# Side-chain changes in a minibinder against the antitoxin HigA

The surface covered by the binder comprised the extended N-terminal segment of HigA, the helix following it, and part of a helix further along the chain. HigA, here from Pseudomonadota, is the antitoxin to HigB.

Target sequence: MHMHNPAHPGEILAGWLADLGTSITAFAAHIGLSRVLVSRILHAKAGITADTDLRLSDALGTTPGYWLRIQGQYDLWQASQNDRPVIERLAA

Starting binder, 83 residues: SAEEQRKVESAAKAIVQFWYVVMEEEGISLEEALRRVKEIHENPELARELARKAFGSRLSPSIRRRALELAIEMLKERIRLAQ

The predicted pose of the binder on its target:
């Protein structure tokens, strides 16, 4: 069973950055990503890739894969809200 | 206030999401996650640590307590819906 209506990982990351008191610009520079990309993630306009997860893990001390799993929770929920055709289980 | 309620709701959602990650990593059930969150809620030091890990910020004790209470109710609801 997957989580119901999970937050985009950017919302959670925004909480971390607010507590650290770090500007978007300074944080982006620290992890080696563009300001634009980090801003898009924080505003739920871009997802977190595996590369970004590892950069966040190094900077924030999260376990590798933590942010990627949160992204997966979000993506799965979003997809579950869309219609799709009936797909039959493949028989052995 | 409305701002405080939004903080409580955001933090509670992050706590539940944190526990779904733990469930995936450790292979534990929703019921076991709920048991652990309840134990943590009863211990202020553990509650402070969980909130920091899940939300990334230090919440006031009042907001933290409310967020954990809401997270517990969210987990209970998911269990009820699965039955």
């Amino acid at each position: 069973m997957h989580m119901h209506n999970p937050a985009h990982p950017g919302e959670i990351l925004a909480g971390w950055l607010a507590d650290l008191g770090t500007s978007i610009t300074a944080f982006a520079a620290h992890i080696g990503l563009s300001r634009v990309l980090v801003s898009r993630i924080l505003h739920a306009k871009a997802g977190i890739t595996a590369d970004t997860d590892l950069r966040l893990s190094d900077a924030l001390g999260t376990t590798p894969g933590y942010w990627l799993r949160i992204q997966g929770q979000y993506d799965l929920w979003q997809a579950s809200q869309n219609d799709r055709p009936v797909i039959e289980r493949l028989a052995a | 206030s409305a701002e405080e309620q939004r903080k409580v709701e955001s933090a509670a959602k992050a706590i539940v999401q944190f526990w779904y990650v733990v469930m995936e990593e450790e292979g534990i059930s929703l019921e076991e996650a709920l048991r652990r969150v309840k134990e943590i809620h009863e211990n202020p030091e553990l509650a402070r640590e969980l909130a920091r890990k899940a939300f990334g910020s230090r919440l006031s004790p009042s907001i933290r307590r409310r967020a954990l209470e809401l997270a517990i109710e969210m987990l209970k609801e998911r269990i009820r819906l699965a039955q």

All structures and binding effects below were computed, and none should be taken as a laboratory result. Each round changed the baseline, meaning the best binder up to that point.

## Round 1: position 78

Glutamate in place of Arg78, in the binder's fourth helix, came out far ahead in the prediction. Arginine had only rested against target His4. Glutamate hydrogen-bonded to both the backbone and side chain of His4 and also touched target Met3, while binder Leu81 gained contact with His4. A hydrogen-bond acceptor probably suited this exposed backbone better than arginine, a donor. This design became the baseline.

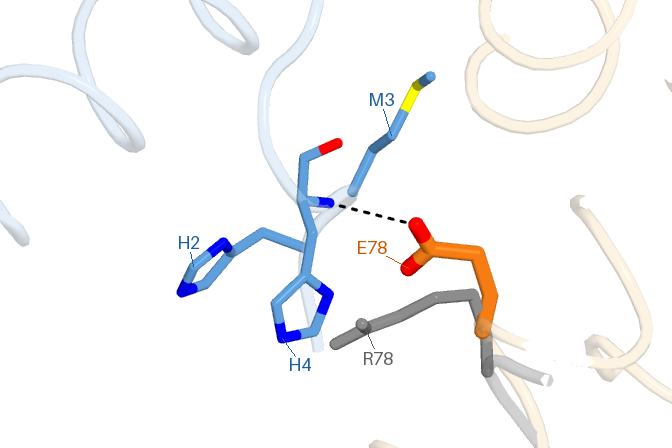
Glutamate (orange) in place of Arg78 (gray), with target His2, Met3 and His4 (blue). Here and below, any dashes link polar atoms that lie close in one sampled model; the text goes by what most predictions agree on, which may be fewer bonds.

## Round 2: positions 18 and 54

With tyrosine in place of Phe18 in the first helix and phenylalanine in place of Ala54 in the third, the prediction fell far behind. Tyr18 still lay against target Tyr66. Phe54 kept a backbone hydrogen bond to target Trp16 and also reached Tyr66, while binder Val21 lost target Ile70. Crowding around Tyr66 was plausible, but neither change could be blamed individually, and both were dropped.

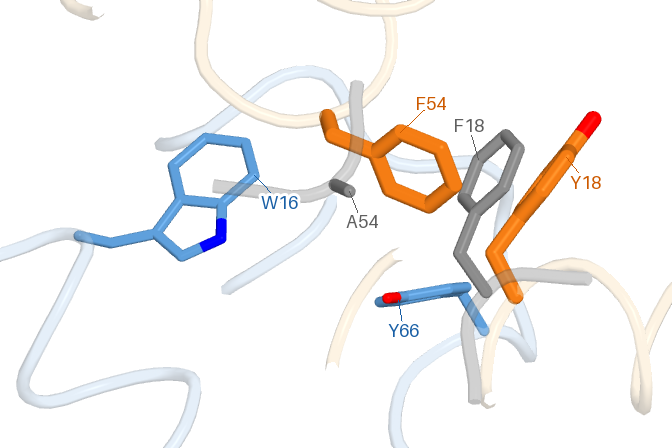
Tyrosine in place of Phe18 and phenylalanine in place of Ala54, with target Trp16 and Tyr66.

## Round 3: position 78

Glutamine in place of Glu78 came out level with the baseline. It retained the packing on target Met3 and His4 and the hydrogen bond to the His4 backbone, losing only the bond to the histidine side chain. The backbone bond therefore seemed more important than the negative charge. Glutamate stayed.

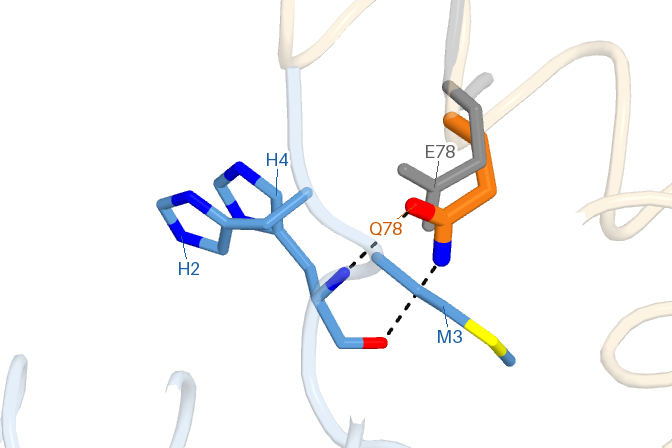
Glutamine in place of Glu78, with target His2, Met3 and His4.

## Round 4: positions 25 and 52

Aspartate in place of Glu25 in the first helix, with isoleucine in place of Arg52 in the third, left the prediction about even. The shorter acid kept the salt bridge to target Arg69 but no longer packed against it. Position 52 only grazed target Trp16 with either residue. A few contacts elsewhere disappeared without evident cost, and neither change was retained.

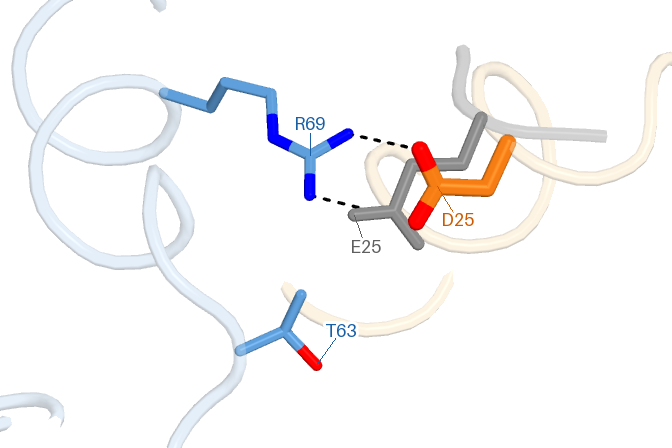
Aspartate in place of Glu25, with target Thr63 and Arg69.

## Round 5: position 82

Threonine in place of Ala82, near the binder's C-terminus, came out neither ahead nor behind. Alanine's contact with target Met1 was lost, while binder Met23 picked one up, suggesting that this end of the target could settle in several ways. The baseline stood.

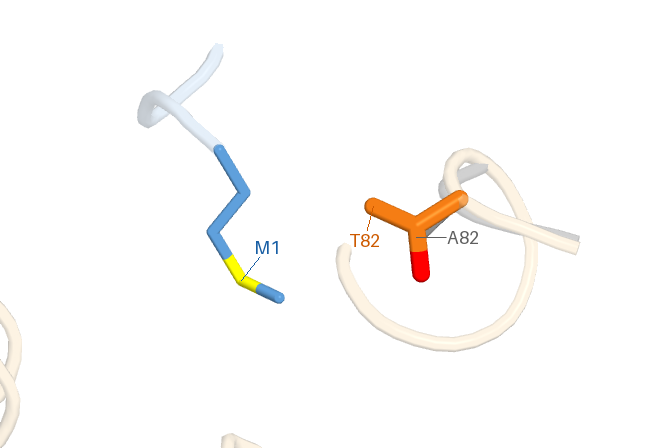
Threonine in place of Ala82, with target Met1.

## Round 6: positions 13 and 78

Tryptophan in place of both Lys13, in the first helix, and Glu78 put the design far behind in the prediction. Lysine had hydrogen-bonded to the backbone of target Asn5 and lain against Pro6 and Ala7, while glutamate had held target His4. The variant could not be placed reliably on the target, leaving its contacts unknown. Two large rings may have fitted poorly along this segment, and both were discarded.

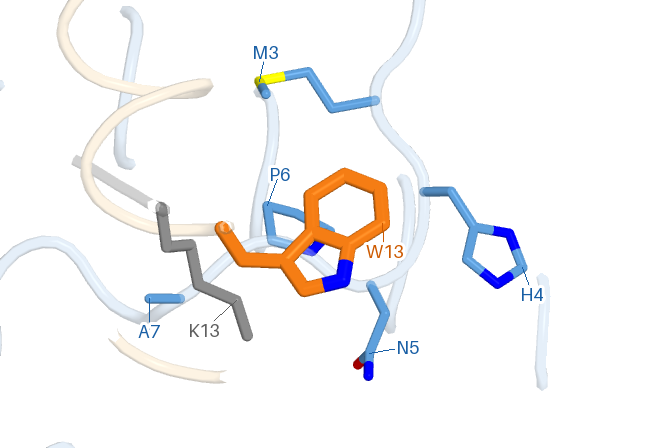
Tryptophan in place of Lys13, with target Met3, His4, Asn5, Pro6 and Ala7.

## Round 7: positions 17 and 30

Histidine in place of Gln17 in the first helix and valine in place of Leu30 in the second came out far behind. Glutamine had bridged two parts of the target, hydrogen-bonding to the Ala7 backbone and to Gln73. Histidine kept the Ala7 bond but lost Gln73, and binder Lys13 lost its bond to target Asn5. Position 30 touched target Met1 either way, so position 17 was the likelier cause, though it was not tested alone. The baseline was kept.

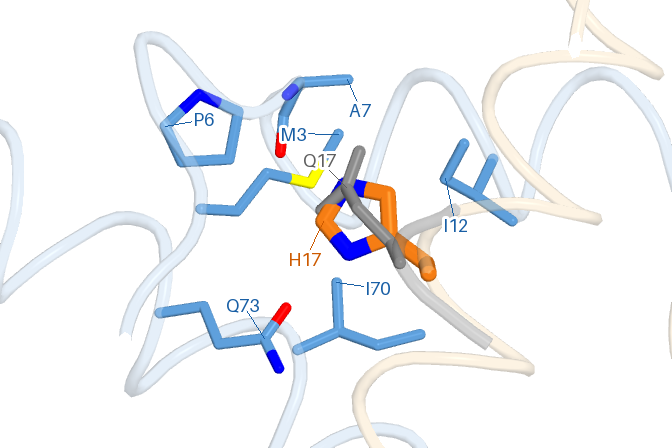
Histidine in place of Gln17, with target Met3, Pro6, Ala7, Ile12, Ile70 and Gln73.

## Round 8: positions 13 and 74

The prediction placed arginine in place of both Lys13 and Met74 behind the baseline. Arg13 kept the bond to target Asn5, adding one to the Pro6 backbone and a salt bridge to Glu11. In the fourth helix, Arg74 lost methionine's faint contact with target Met3, and elsewhere binder Gln17 stopped packing on target Gln73. The added polar contacts evidently did not compensate, and the pair was dropped.

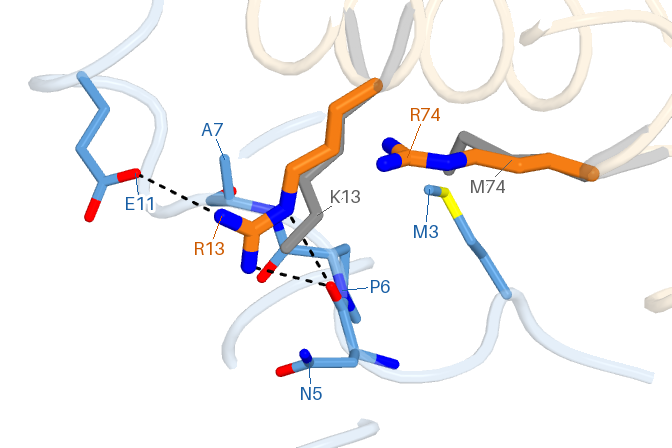
Arginine in place of Lys13 and Met74, with target Met3, Asn5, Pro6, Ala7 and Glu11.

## Round 9: positions 19 and 55

Tyrosine in place of Trp19 in the first helix, with glycine in place of Phe55 in the loop after the third, came out ahead. Position 19 had no lasting target contact, and position 55 only brushed target Trp16 and Asp19, before and after. However, the backbones of binder Gly56 and Ser57 now hydrogen-bonded to target Asp19, and binder Ser10 bonded to target Glu11. Glycine's flexibility may have let the loop settle, although tyrosine could also have contributed. Both changes entered the baseline.

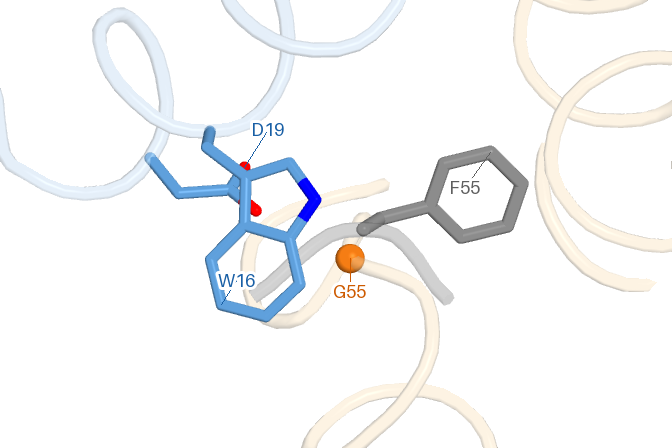
Glycine in place of Phe55, with target Trp16 and Asp19.

## Round 10: positions 54 and 56

Valine in place of Ala54 and isoleucine in place of Gly56 moved the design ahead in the prediction. Val54 gave up the backbone bond to target Trp16, only skimming it and Ile12, while Ile56 preserved the backbone bond to target Asp19. Binder Val21 regained target Ile70, and binder Arg58 shifted its packing from target Asp19 to Ala18. These exchanges did not clearly explain the gain. Both changes were carried forward.

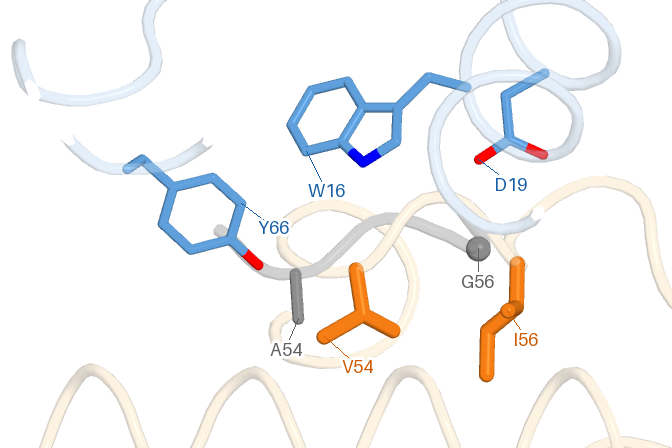
Valine in place of Ala54 and isoleucine in place of Gly56, with target Trp16, Asp19 and Tyr66.

## Round 11: position 55

Methionine in place of Gly55 came out far behind. It packed against target Trp16, Asp19 and Leu20 where glycine had made little contact, but the hydrogen bonds from binder Ile56 to target Asp19 and from binder Ser10 to target Glu11 vanished. As with the original phenylalanine, a large side chain here seemed to hinder the loop's approach. Glycine remained.

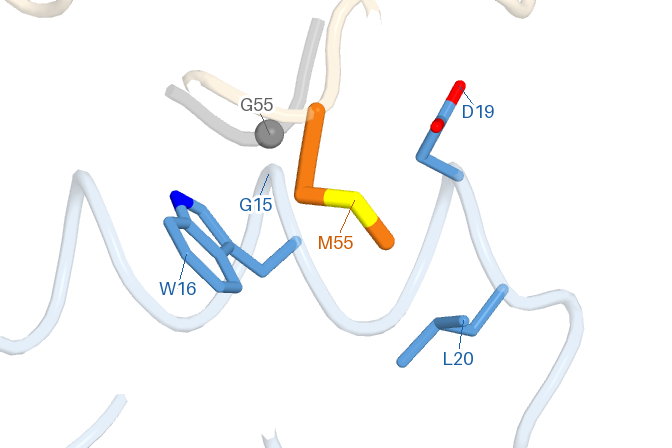
Methionine in place of Gly55, with target Gly15, Trp16, Asp19 and Leu20.

## Round 12: position 25

Tryptophan in place of Glu25 drew level in the prediction. Glutamate's salt bridge to target Arg69 and hydrogen bond to Thr63 gave way to packing across Thr63, Gly65, Tyr66 and Arg69. The broad ring apparently made up for the lost polar contacts, but the baseline was unchanged.

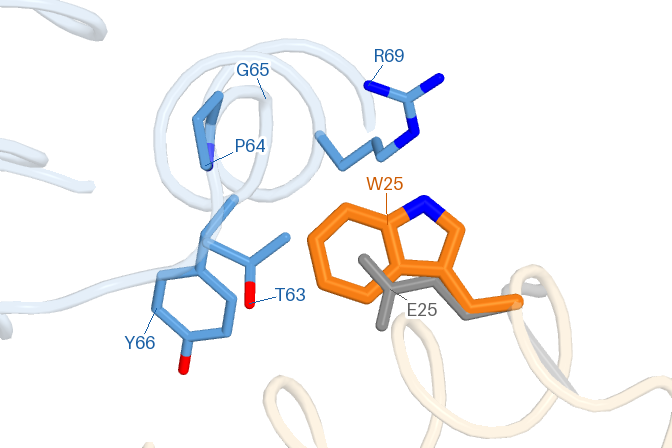
Tryptophan in place of Glu25, with target Thr63, Pro64, Gly65, Tyr66 and Arg69.

## Round 13: positions 21 and 78

Leucine in place of Val21 in the first helix and methionine in place of Glu78 together fell behind. Leucine touched the same target residues as valine: Tyr66, Arg69 and Ile70. Methionine still packed on target Met3 and His4 but lost both hydrogen bonds, a likely cost even though leucine's share was unknown. Neither was adopted.

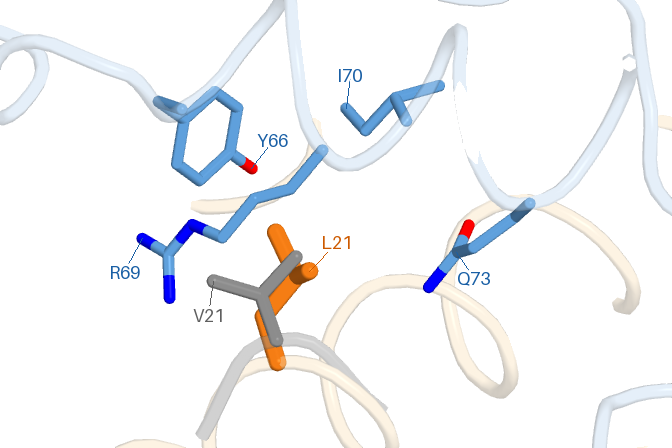
Leucine in place of Val21, with target Tyr66, Arg69, Ile70 and Gln73.

## Round 14: positions 13 and 17

Asparagine in place of Lys13, with threonine in place of Gln17, finished far behind in the prediction. Asparagine reproduced lysine's contacts with target Asn5 and Ala7. Threonine kept the bond to the target Ala7 backbone but lost Pro6 and Gln73, probably being too short to span the gap. Binder Glu24 also lost its salt bridge to target Arg69. Both changes were set aside.

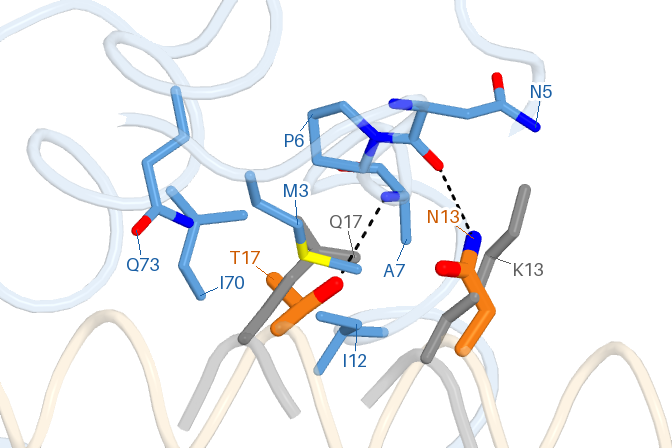
Asparagine in place of Lys13 and threonine in place of Gln17, with target Met3, Asn5, Pro6, Ala7, Ile12, Ile70 and Gln73.

## Round 15: positions 18 and 78

Methionine in place of Phe18 and isoleucine in place of Glu78 came out behind. Met18 maintained contact with target Tyr66. Isoleucine, whose side chain cannot hydrogen-bond, left target Met3 and His4 and only grazed Met1, while binder Leu81 also lost His4. This again pointed to position 78 without isolating it, and the baseline held.

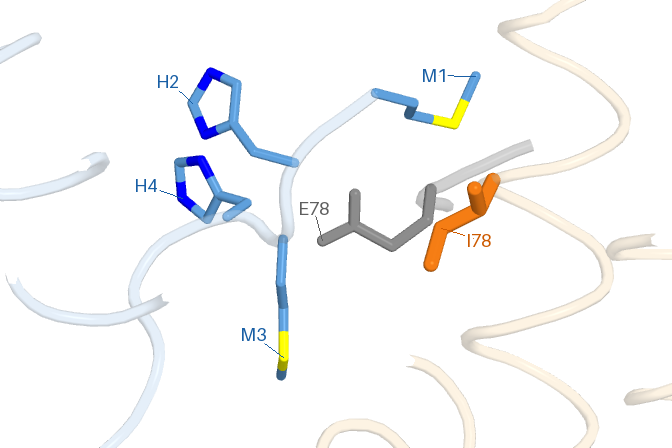
Isoleucine in place of Glu78, with target Met1, His2, Met3 and His4.

## Round 16: position 20

Tryptophan in place of Tyr20, in the first helix, roughly tied with the baseline. The larger ring kept target His2 and Met3 and added Met1 and Gln73, while binder Val21 lost target Ile70. The wider contact brought no predicted benefit, and tyrosine stayed.

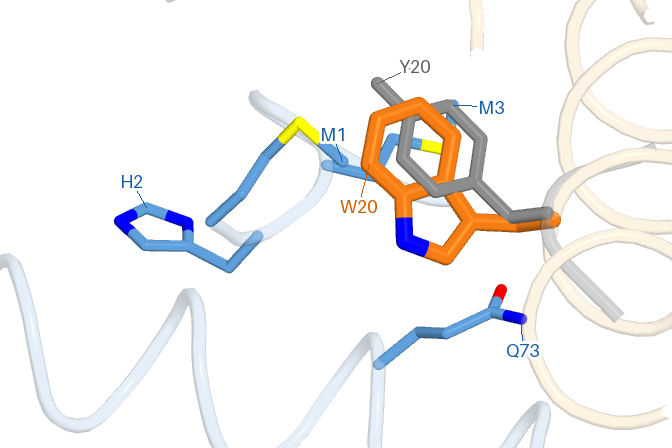
Tryptophan in place of Tyr20, with target Met1, His2, Met3 and Gln73.

## The resulting design and the target's preferences

The best design arose in round 10 and came out far ahead of the start, with a confidently predicted interface. It carried Tyr19, Val54, Gly55, Ile56 and Glu78.

Final binder: SAEEQRKVESAAKAIVQFYYVVMEEEGISLEEALRRVKEIHENPELARELARKVGISRLSPSIRRRALELAIEMLKEEIRLAQ

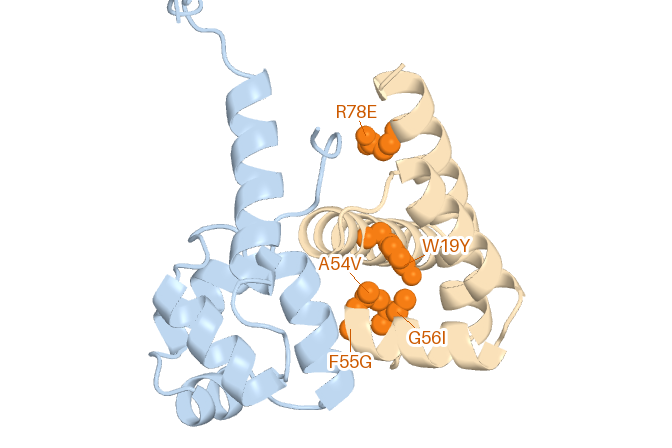
The final complex, with the target pale blue, the binder pale orange and side chains differing from the start as orange spheres.

The predictions favored hydrogen bonds to HigA's exposed N-terminal backbone: glutamate or glutamine at binder position 78 for target His4, Lys13 for target Asn5, and Gln17 linking target Ala7 to Gln73. Around these, binder Val16 and an aromatic ring at position 20 covered target Met3, while binder Phe18 and Val21 packed on target Tyr66. Beside target Arg69, binder Glu24 formed a salt bridge, and position 25 accepted an acid or tryptophan. In the binder's loop, the predictions favored Gly55, with the following backbone bonded to target Asp19.

They disfavored bulk at binder position 55 and arginine at 78. On the evidence of paired changes only, they also disfavored hydrophobic residues at 78, replacements for Lys13 or Gln17, and the combination of Tyr18 with Phe54. Extra contact alone did not reliably improve predicted binding.